# Changing a minibinder against a YCII-related domain-containing protein

The surface that the minibinder covered on its target, a YCII-related domain-containing protein, ran from a loop rich in glycine and proline, along one face of a helix, to a neighboring strand. All structures and binding effects described here were computed, not measured.

Target sequence: MPRFMTLIRIDEKNVPEGGPSPELHQRMDALFEEITKAGVMLETNGLRPTAEGVRVTWSGGQLSRTDGPFTESKEVIGGYSIVQAENMAEAIKWAERFLAVHEDYWTITAEVRQLAGE

Starting binder: MSSLSPEEEFRELERRFDRLVEVVENSPLSSREASYYSREFKEIKSRLYALLSRDELDSETRWEYYLIMSEIRRMLLRLFRAARRSRRRRR

Here is the predicted structure of the unmutated complex.
């Protein structure tokens, strides 16, 4: 069965100041239980803030490092999941449901990409 | 009833969470053990929900709750999959 990576992209400067609401957590728990019992979710994790991160770049035979936070980036990766689904359309449906647990004042993007090597 | 402040209760839950994660990540688990630890994580989540509903928490603490809630979901997924693998090994 094909596998898809869903990358959750956010603008860290525009996340809600008060953080996720209790209602968001409850909706997320309900969705998470459903996707787990369906056997769709293979892996998931949140990422720590970019302030704790480092970018290491190889270019022109040179290594360079940029410590977070990554303020020049419009969007950063806040979390990910790996799901198995029959096709891209089904993977997108799960991603859409994840986005919909958030209140309408969030700006959050799910980038869905099929894993190579099926 | 607990006499702990919300922050003290959060730190107790965080320490309990960290200890449970250490056990689950470093040990193969039977189906019974997976069920036991799933219940423990769900209890922590329930208590965190109760704390999250209180008005006196600052935004930094609310984000710490979010991180732990996300990690609990990861642990519950791991435990669910471990329980299924244990059933498949039956002969």
């Amino acid at each position: 069965m094909p596998r898809f990576m869903t990358l959750i992209r956010i603008d860290e400067k525009n996340v809600p100041e008060g953080g996720p609401s209790p209602e968001l957590h409850q909706r997320m728990d309900a969705l998470f239980e459903e996707i787990t019992k369906a056997g769709v979710m293979l892996e998931t994790n949140g990422l720590r803030p970019t302030a704790e991160g480092v970018r290491v770049t190889w270019s022109g035979g040179q290594l360079s490092r940029t410590d977070g936070p990554f303020t020049e980036s419009k969007e950063v990766i806040g979390g990910y999941s790996i799901v198995q689904a029959e096709n891209m359309a089904e993977a997108i449906k799960w991603a859409e449901r994840f986005l919909a647990v958030h209140e309408d004042y969030w700006t959050i993007t799910a980038e869905v990409r099929q894993l190579a090597g099926e | 009833m607990s006499s702990l402040s919300p922050e003290e209760e959060f730190r107790e839950l965080e320490r309990r969470f960290d200890r449970l994660v250490e056990v689950v990540e470093n040990s193969p688990l039977s189906s019974r053990e997976a069920s036991y630890y799933s219940r423990e994580f769900k209890e922590i989540k329930s208590r965190l929900y109760a704390l999250l509903s209180r008005d006196e928490l600052d935004s930094e603490t609310r984000w710490e709750y979010y991180l732990i809630m996300s990690e609990i979901r990861r642990m519950l997924l791991r435990l669910f999959r471990a329980a299924r693998r244990s059933r498949r090994r039956r002969r």

The binder met this surface with its second and third helices. On the target, the loop included Gly18 and Pro20, the helix presented His25, Met28, Asp29, Phe32 and Thr36, and the strand lay between Met41 and Arg48. Each trial was built on the running best, initially the starting binder, and compared with it.

## Trial 1

Arg62→His/Tyr66→Phe, when placed in the running best, left predicted binding about where it was. On the binder's third helix, His62 hydrogen-bonded to the backbone of target Gly18, which arginine had rested against. Phe66 kept target Pro20 but lost His25. Neither the arginine nor the tyrosine hydroxyl seemed essential, and the changes were not kept.

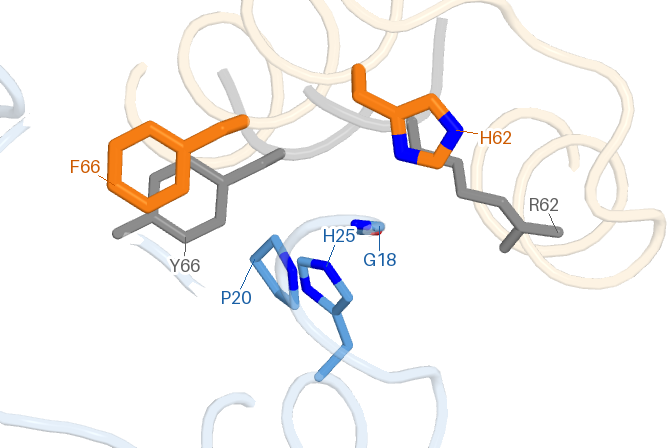
Arg62→His/Tyr66→Phe, with old side chains in gray, new ones in orange, and target Gly18, Pro20 and His25 in blue. Each close-up shows one of several predicted models, with close polar atoms joined by dashes; the description keeps to bonds found in a majority of the models.

## Trial 2

Once Arg73→Lys/Arg74→Tyr was introduced, the binder was predicted to be weaker. From the third helix, Arg73 had formed a salt bridge with target Asp29, hydrogen-bonded to the His25 backbone and lain against Met28 and Phe32. Lysine retained only Phe32, suggesting that positive charge alone could not replace arginine's reach and hydrogen bonding. Binder Tyr74 met target Asn45 as its predecessor had.

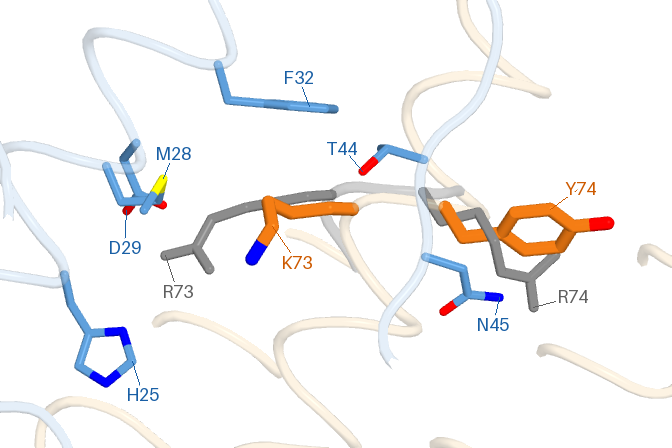
Arg73→Lys/Arg74→Tyr beside target His25, Met28, Asp29, Phe32 and Asn45.

## Trial 3

All told, the Arg73→Ile/Arg81→Val variant was predicted to bind far more weakly. The short, branched Ile73 reached only target Phe32, and binder Tyr49 also lost its hydrogen bonds to target His25 and Asp29. Farther along the third helix, Val81 gave up a marginal contact with target Met41 and Leu42. The losses along the target helix were the likelier cause.

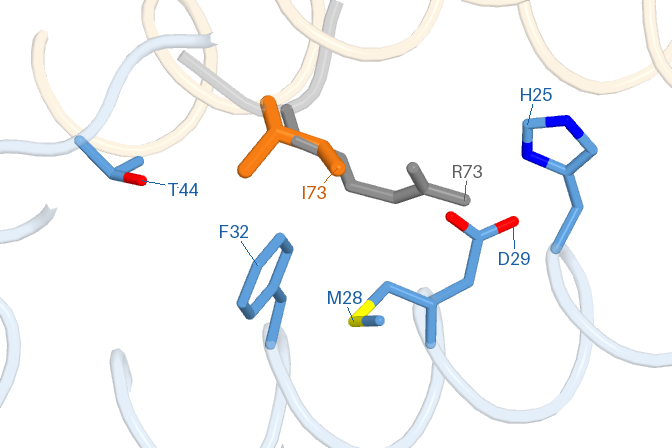
Arg73→Ile with target His25, Met28, Asp29 and Phe32.

## Trial 4

Placing Arg73→Trp/Arg74→Leu/Leu77→Ser/Arg84→Met in the running best shifted predicted binding unfavorably. Trp73 still covered target Met28 and Phe32, with a hydrogen bond to Asp29 in place of the salt bridge. Binder Leu77 had nestled among target Phe32, Thr36, Met41 and Glu43, a largely nonpolar patch that the small, polar serine only grazed. Leu74 drew away from target Asn45, and Met84 made no lasting contact. Lost packing plausibly contributed, though no single change could be blamed.

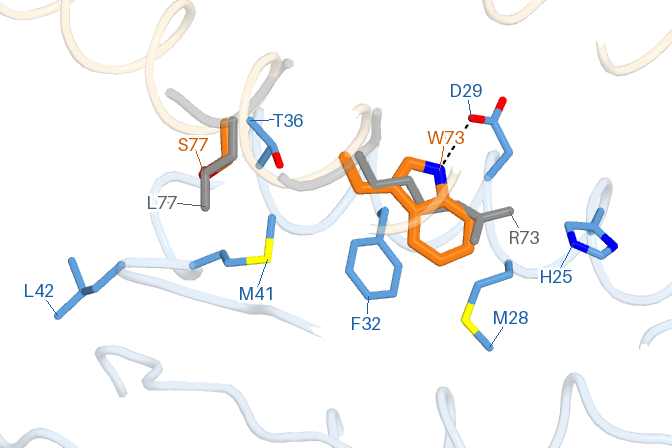
Arg73→Trp/Leu77→Ser facing target Met28, Asp29, Phe32, Thr36 and Met41.

## Trial 5

With Lys45→Met/Arg73→Asp/Leu77→Arg/Arg81→His introduced, the binder became far weaker in the prediction. It could not be placed reliably on the target, so its new contacts were unknown. The changes removed both salt-bridge partners of target Asp29, binder Lys45 and Arg73, and made one of them acidic. They also put a charge where Leu77 had met nonpolar side chains, another plausible penalty.

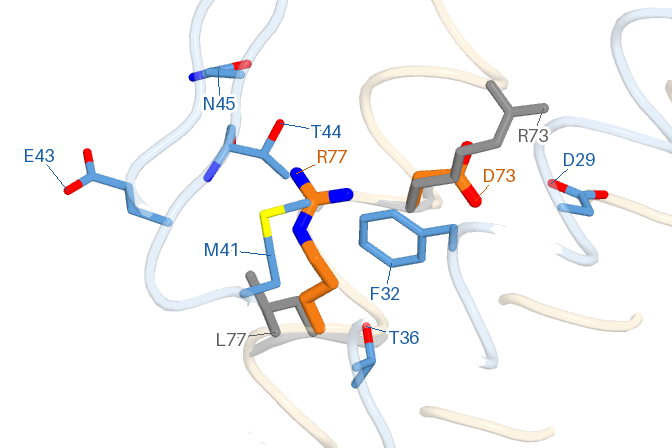
Arg73→Asp/Leu77→Arg laid onto the earlier design's pose, with target Asp29, Phe32, Thr36 and Met41.

## Trial 6

The Tyr49→Asp/Arg73→Ser variant was computed to bind the target far more weakly. Tyr49, on the binder's second helix, had lain across target His25, Gln26 and Asp29, hydrogen-bonding to the first and last. Aspartate instead brought a negative charge close to Asp29, while Ser73 touched only target Phe32. Repulsion probably compounded the loss of the salt bridge.

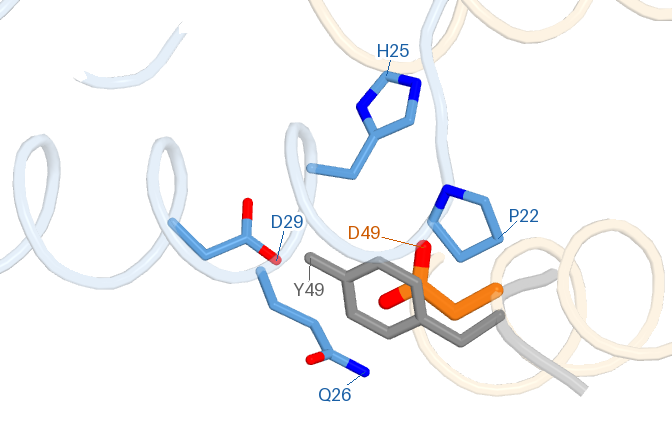
Tyr49→Asp near target Pro22, His25, Gln26 and Asp29.

## Trial 7

Arg74→Lys/Leu77→Asp/Phe80→Trp/Arg84→His, applied to the running best, caused a large unfavorable shift in predicted binding. Asp77 hydrogen-bonded to target Thr36 but abandoned Phe32, Met41 and Glu43. Elsewhere on the third helix, Lys74 moved from target Asn45 to Thr44, Trp80 kept target Thr36 but lost Lys37, and His84 had no stable partner. The new hydrogen bond probably could not repay the cost of drawing a carboxylate out of water.

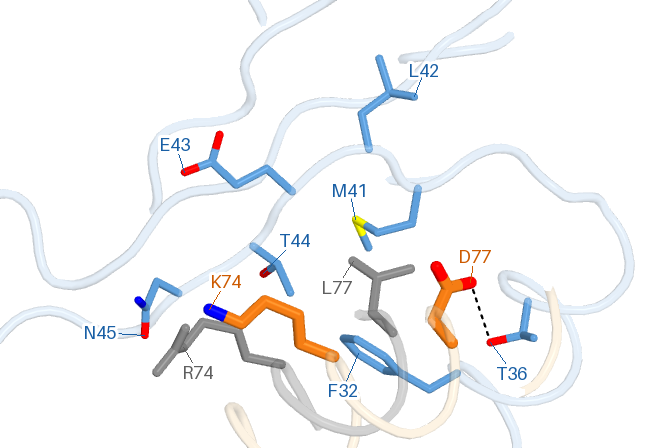
Arg74→Lys/Leu77→Asp with target Phe32, Thr36, Met41, Thr44 and Asn45.

## Trial 8

Once Lys45→Tyr/Arg62→Gln was introduced, the binder's expected affinity fell. On the second helix, Tyr45 replaced lysine's salt bridge to target Asp29 with a hydrogen bond, and nearby binder Tyr49 lost its bonds to target His25 and Asp29. Gln62 still rested on target Gly18, so the disturbance around Asp29 seemed the better explanation.

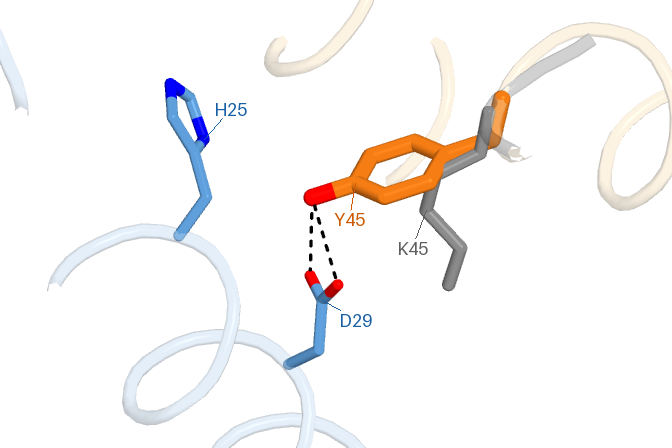
Lys45→Tyr beside target His25 and Asp29.

## Trial 9

Overall, the Tyr49→Arg/Leu52→Glu variant bound more weakly in the model. Arg49 gained a salt bridge to target Asp29 but surrendered the ring's broad contact with the target helix. Leu52, a turn along the binder's second helix, had covered target Pro22 and His25, whereas glutamate merely brushed Pro20. An extra charge pair apparently did not make up for the lost packing.

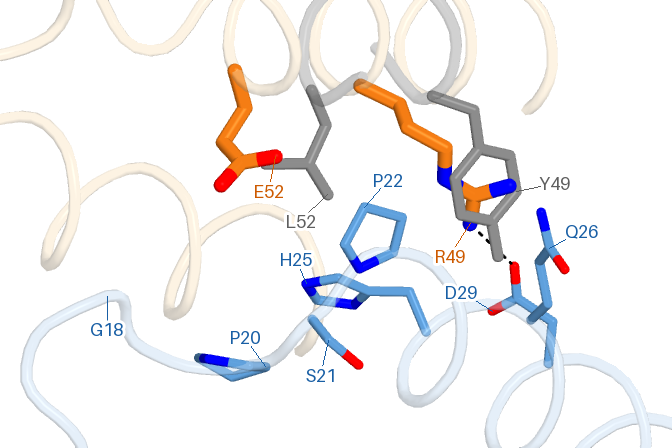
Tyr49→Arg/Leu52→Glu with target Pro20, Pro22, His25, Gln26 and Asp29.

## Trial 10

Tyr66→Lys/Arg73→Phe, when placed in the running best, left predicted binding roughly unchanged and was not kept. Phe73 lost arginine's polar bonds but still covered target Met28 and Phe32. Lys66 left the interface, while binder Tyr65 gained a hydrogen bond to target His25 and binder Leu76 reached target Phe32. The salt bridge from position 73 was thus dispensable here, perhaps because the ring and these new contacts compensated.

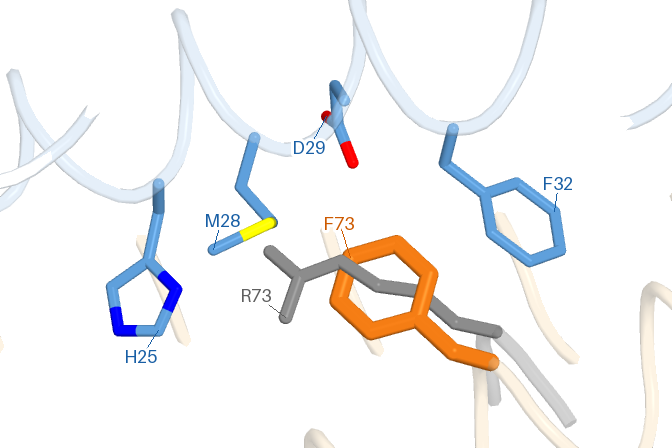
Arg73→Phe facing target His25, Met28, Asp29 and Phe32.

## Trial 11

After Leu52→Val/Leu77→Trp was introduced, the binder was predicted to be much weaker. The shorter Val52 no longer reached target Pro22 or His25. Trp77 spread toward target Leu42 and hydrogen-bonded to the Met41 backbone, but lost Phe32. Binder Tyr49 also shifted from target Asp29 toward Pro22. Too little bulk at 52, too much at 77, or both may have spoiled the fit.

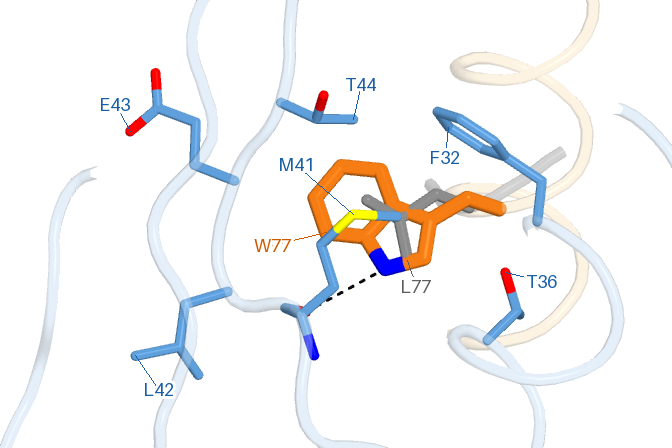
Leu77→Trp among target Phe32, Thr36, Met41, Leu42 and Glu43.

## Trial 12

All told, the Arg62→Thr/Leu77→Asp variant was expected to bind far more weakly. No dependable arrangement of the complex emerged, so new contacts could not be read. Binder position 62 had tolerated histidine, whereas Asp77 had already accompanied a large loss in trial 7. That pointed, without proof, to the charge facing target Phe32 and Met41. The starting binder remained the running best.

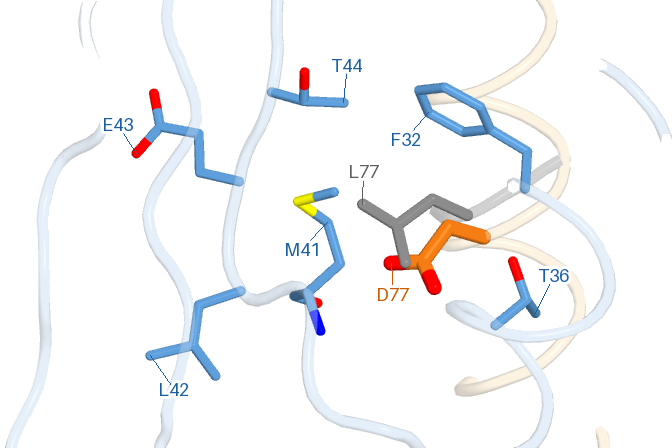
Leu77→Asp with target Phe32, Thr36, Met41 and Glu43.

## Trial 13

Tyr66→Ala/Leu67→Glu, when placed in the running best, favorably shifted predicted binding. Leu67, on the third helix, had only skimmed target Arg48, and glutamate formed a salt bridge with it. Ala66 lost target His25 but still met Pro20 despite its small size. Giving the target's arginine an acidic partner was the most evident gain, although the two changes were not tested apart. Both were carried forward.

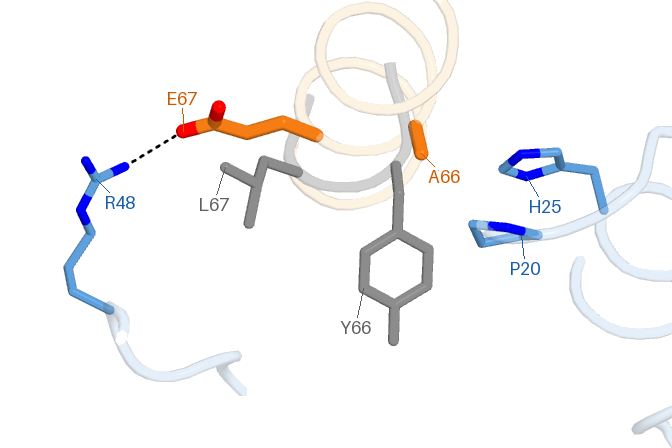
Tyr66→Ala/Leu67→Glu beside target Pro20, His25 and Arg48.

## Trial 14

Once Leu52→Lys/Glu67→Gln was introduced, the modelled binder became weaker. Glutamine, similar to glutamate in size but uncharged, lost the salt bridge and scarcely reached target Arg48. Lys52 gave up leucine's contact with target His25, and binder Ser59 lost a hydrogen bond to the backbone of target Glu17. Either change could have been responsible, and neither was kept.

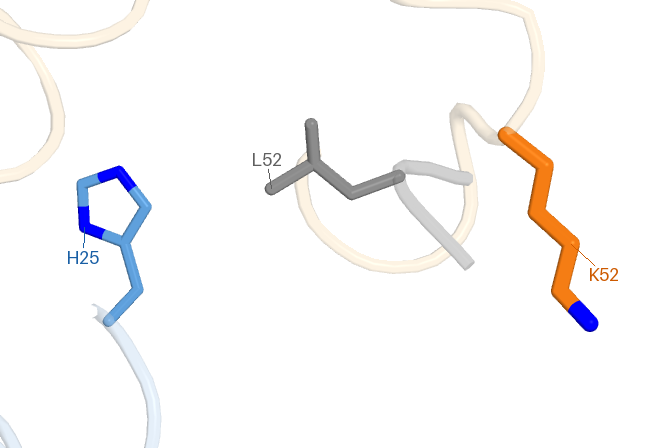
Leu52→Lys near target His25.

## Trial 15

Taken as a whole, the Pro6→Gly/Lys45→Arg/Leu52→Met/Ser70→Gln variant was predicted to bind more strongly. The flexible, nonpolar Met52 reached target Pro22 and His25, where leucine in the running best met only His25. Arg45 lay against target Asp29 without the former salt bridge, while binder Lys42 gained one with target Glu33. Gln70 lightly touched the target strand, and Gly6, in the first helix, stayed out of the interface. Fuller packing and the new charge pair may have helped. All four changes were carried forward.

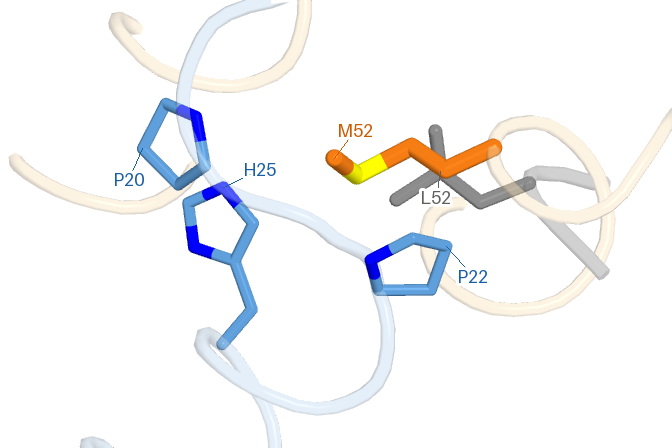
Leu52→Met with target Pro20, Pro22 and His25.

## Trial 16

Adding Arg62→Asn/Tyr65→Ile to the running best shifted computed binding favorably. Asn62 had less contact with target Gly18 than arginine had, and binder position 65 had no consistent partner before or after. Farther along the third helix, Gln70 settled against target Asn45. These small differences did not clearly explain the gain. Both changes were carried forward.

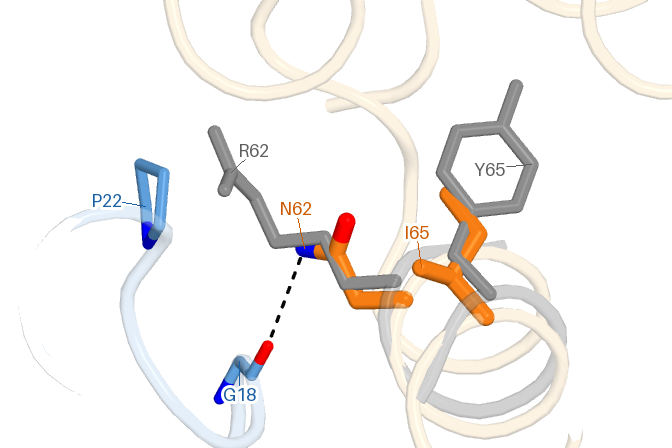
Arg62→Asn/Tyr65→Ile with target Gly18 and Pro22.

## Trial 17

With Ala34→Val/Arg90→Ala introduced, the binder was predicted to be neither appreciably tighter nor weaker. Position 34, in the binder's second helix, and position 90, in its tail, made no sustained contact with the target in either form, which fitted the outcome. The changes were not kept.

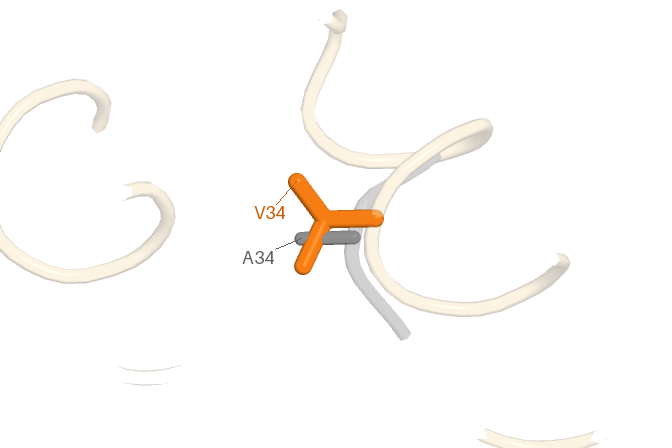
Ala34→Val, with no target residue close enough to be drawn.

## The final design and what the target wanted

The best design overall came from trial 16 and was predicted to bind far better than the starting binder. It carried Pro6→Gly/Lys45→Arg/Leu52→Met/Arg62→Asn/Tyr65→Ile/Tyr66→Ala/Leu67→Glu/Ser70→Gln.

Final binder: MSSLSGEEEFRELERRFDRLVEVVENSPLSSREASYYSREFKEIRSRLYALMSRDELDSETNWEIAEIMQEIRRMLLRLFRAARRSRRRRR

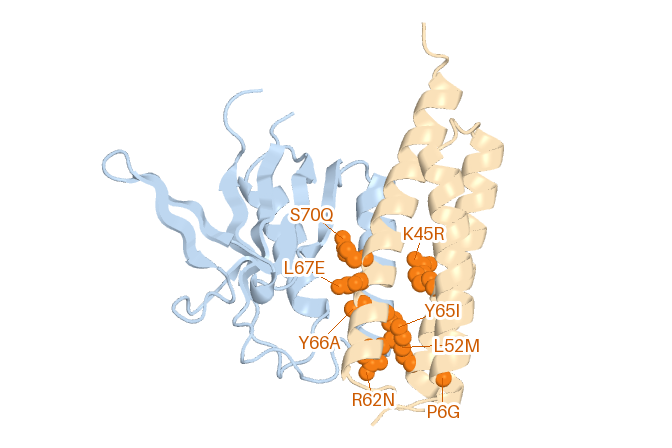
The final complex, with the target in pale blue, the binder in pale orange and side chains that differ from the start as orange spheres.

Along the target helix, the predictions favored side chains that combined packing with polar bonds. In the final model, binder Arg73 covered target Met28 and Phe32, hydrogen-bonded to His25 and paired with Asp29. Binder Tyr49 lay on target His25 and Gln26 and hydrogen-bonded to Asp29, while binder Arg45 paired with target Glu33. Of the replacements at 73, only phenylalanine appeared in a variant that held its ground.

On either side, the predictions favored nonpolar residues: leucine at binder position 77 against target Phe32 and Met41, and methionine or leucine at 52 against target Pro22 and His25. Binder Trp63 on the target loop, and Met69 and Phe80 on the target helix, added packing, though none was tested alone. At the edges, the favored design had glutamate at 67 for target Arg48, Gln70 and Arg74 against target Asn45, and just alanine at 66 against target Pro20.

The predictions disfavored variants with acidic residues facing target Asp29, small side chains or lysine at 73, charged or shortened ones at 52, and charged, small polar or very bulky ones at 77. Because every trial combined changes, these preferences for single positions remained inferences.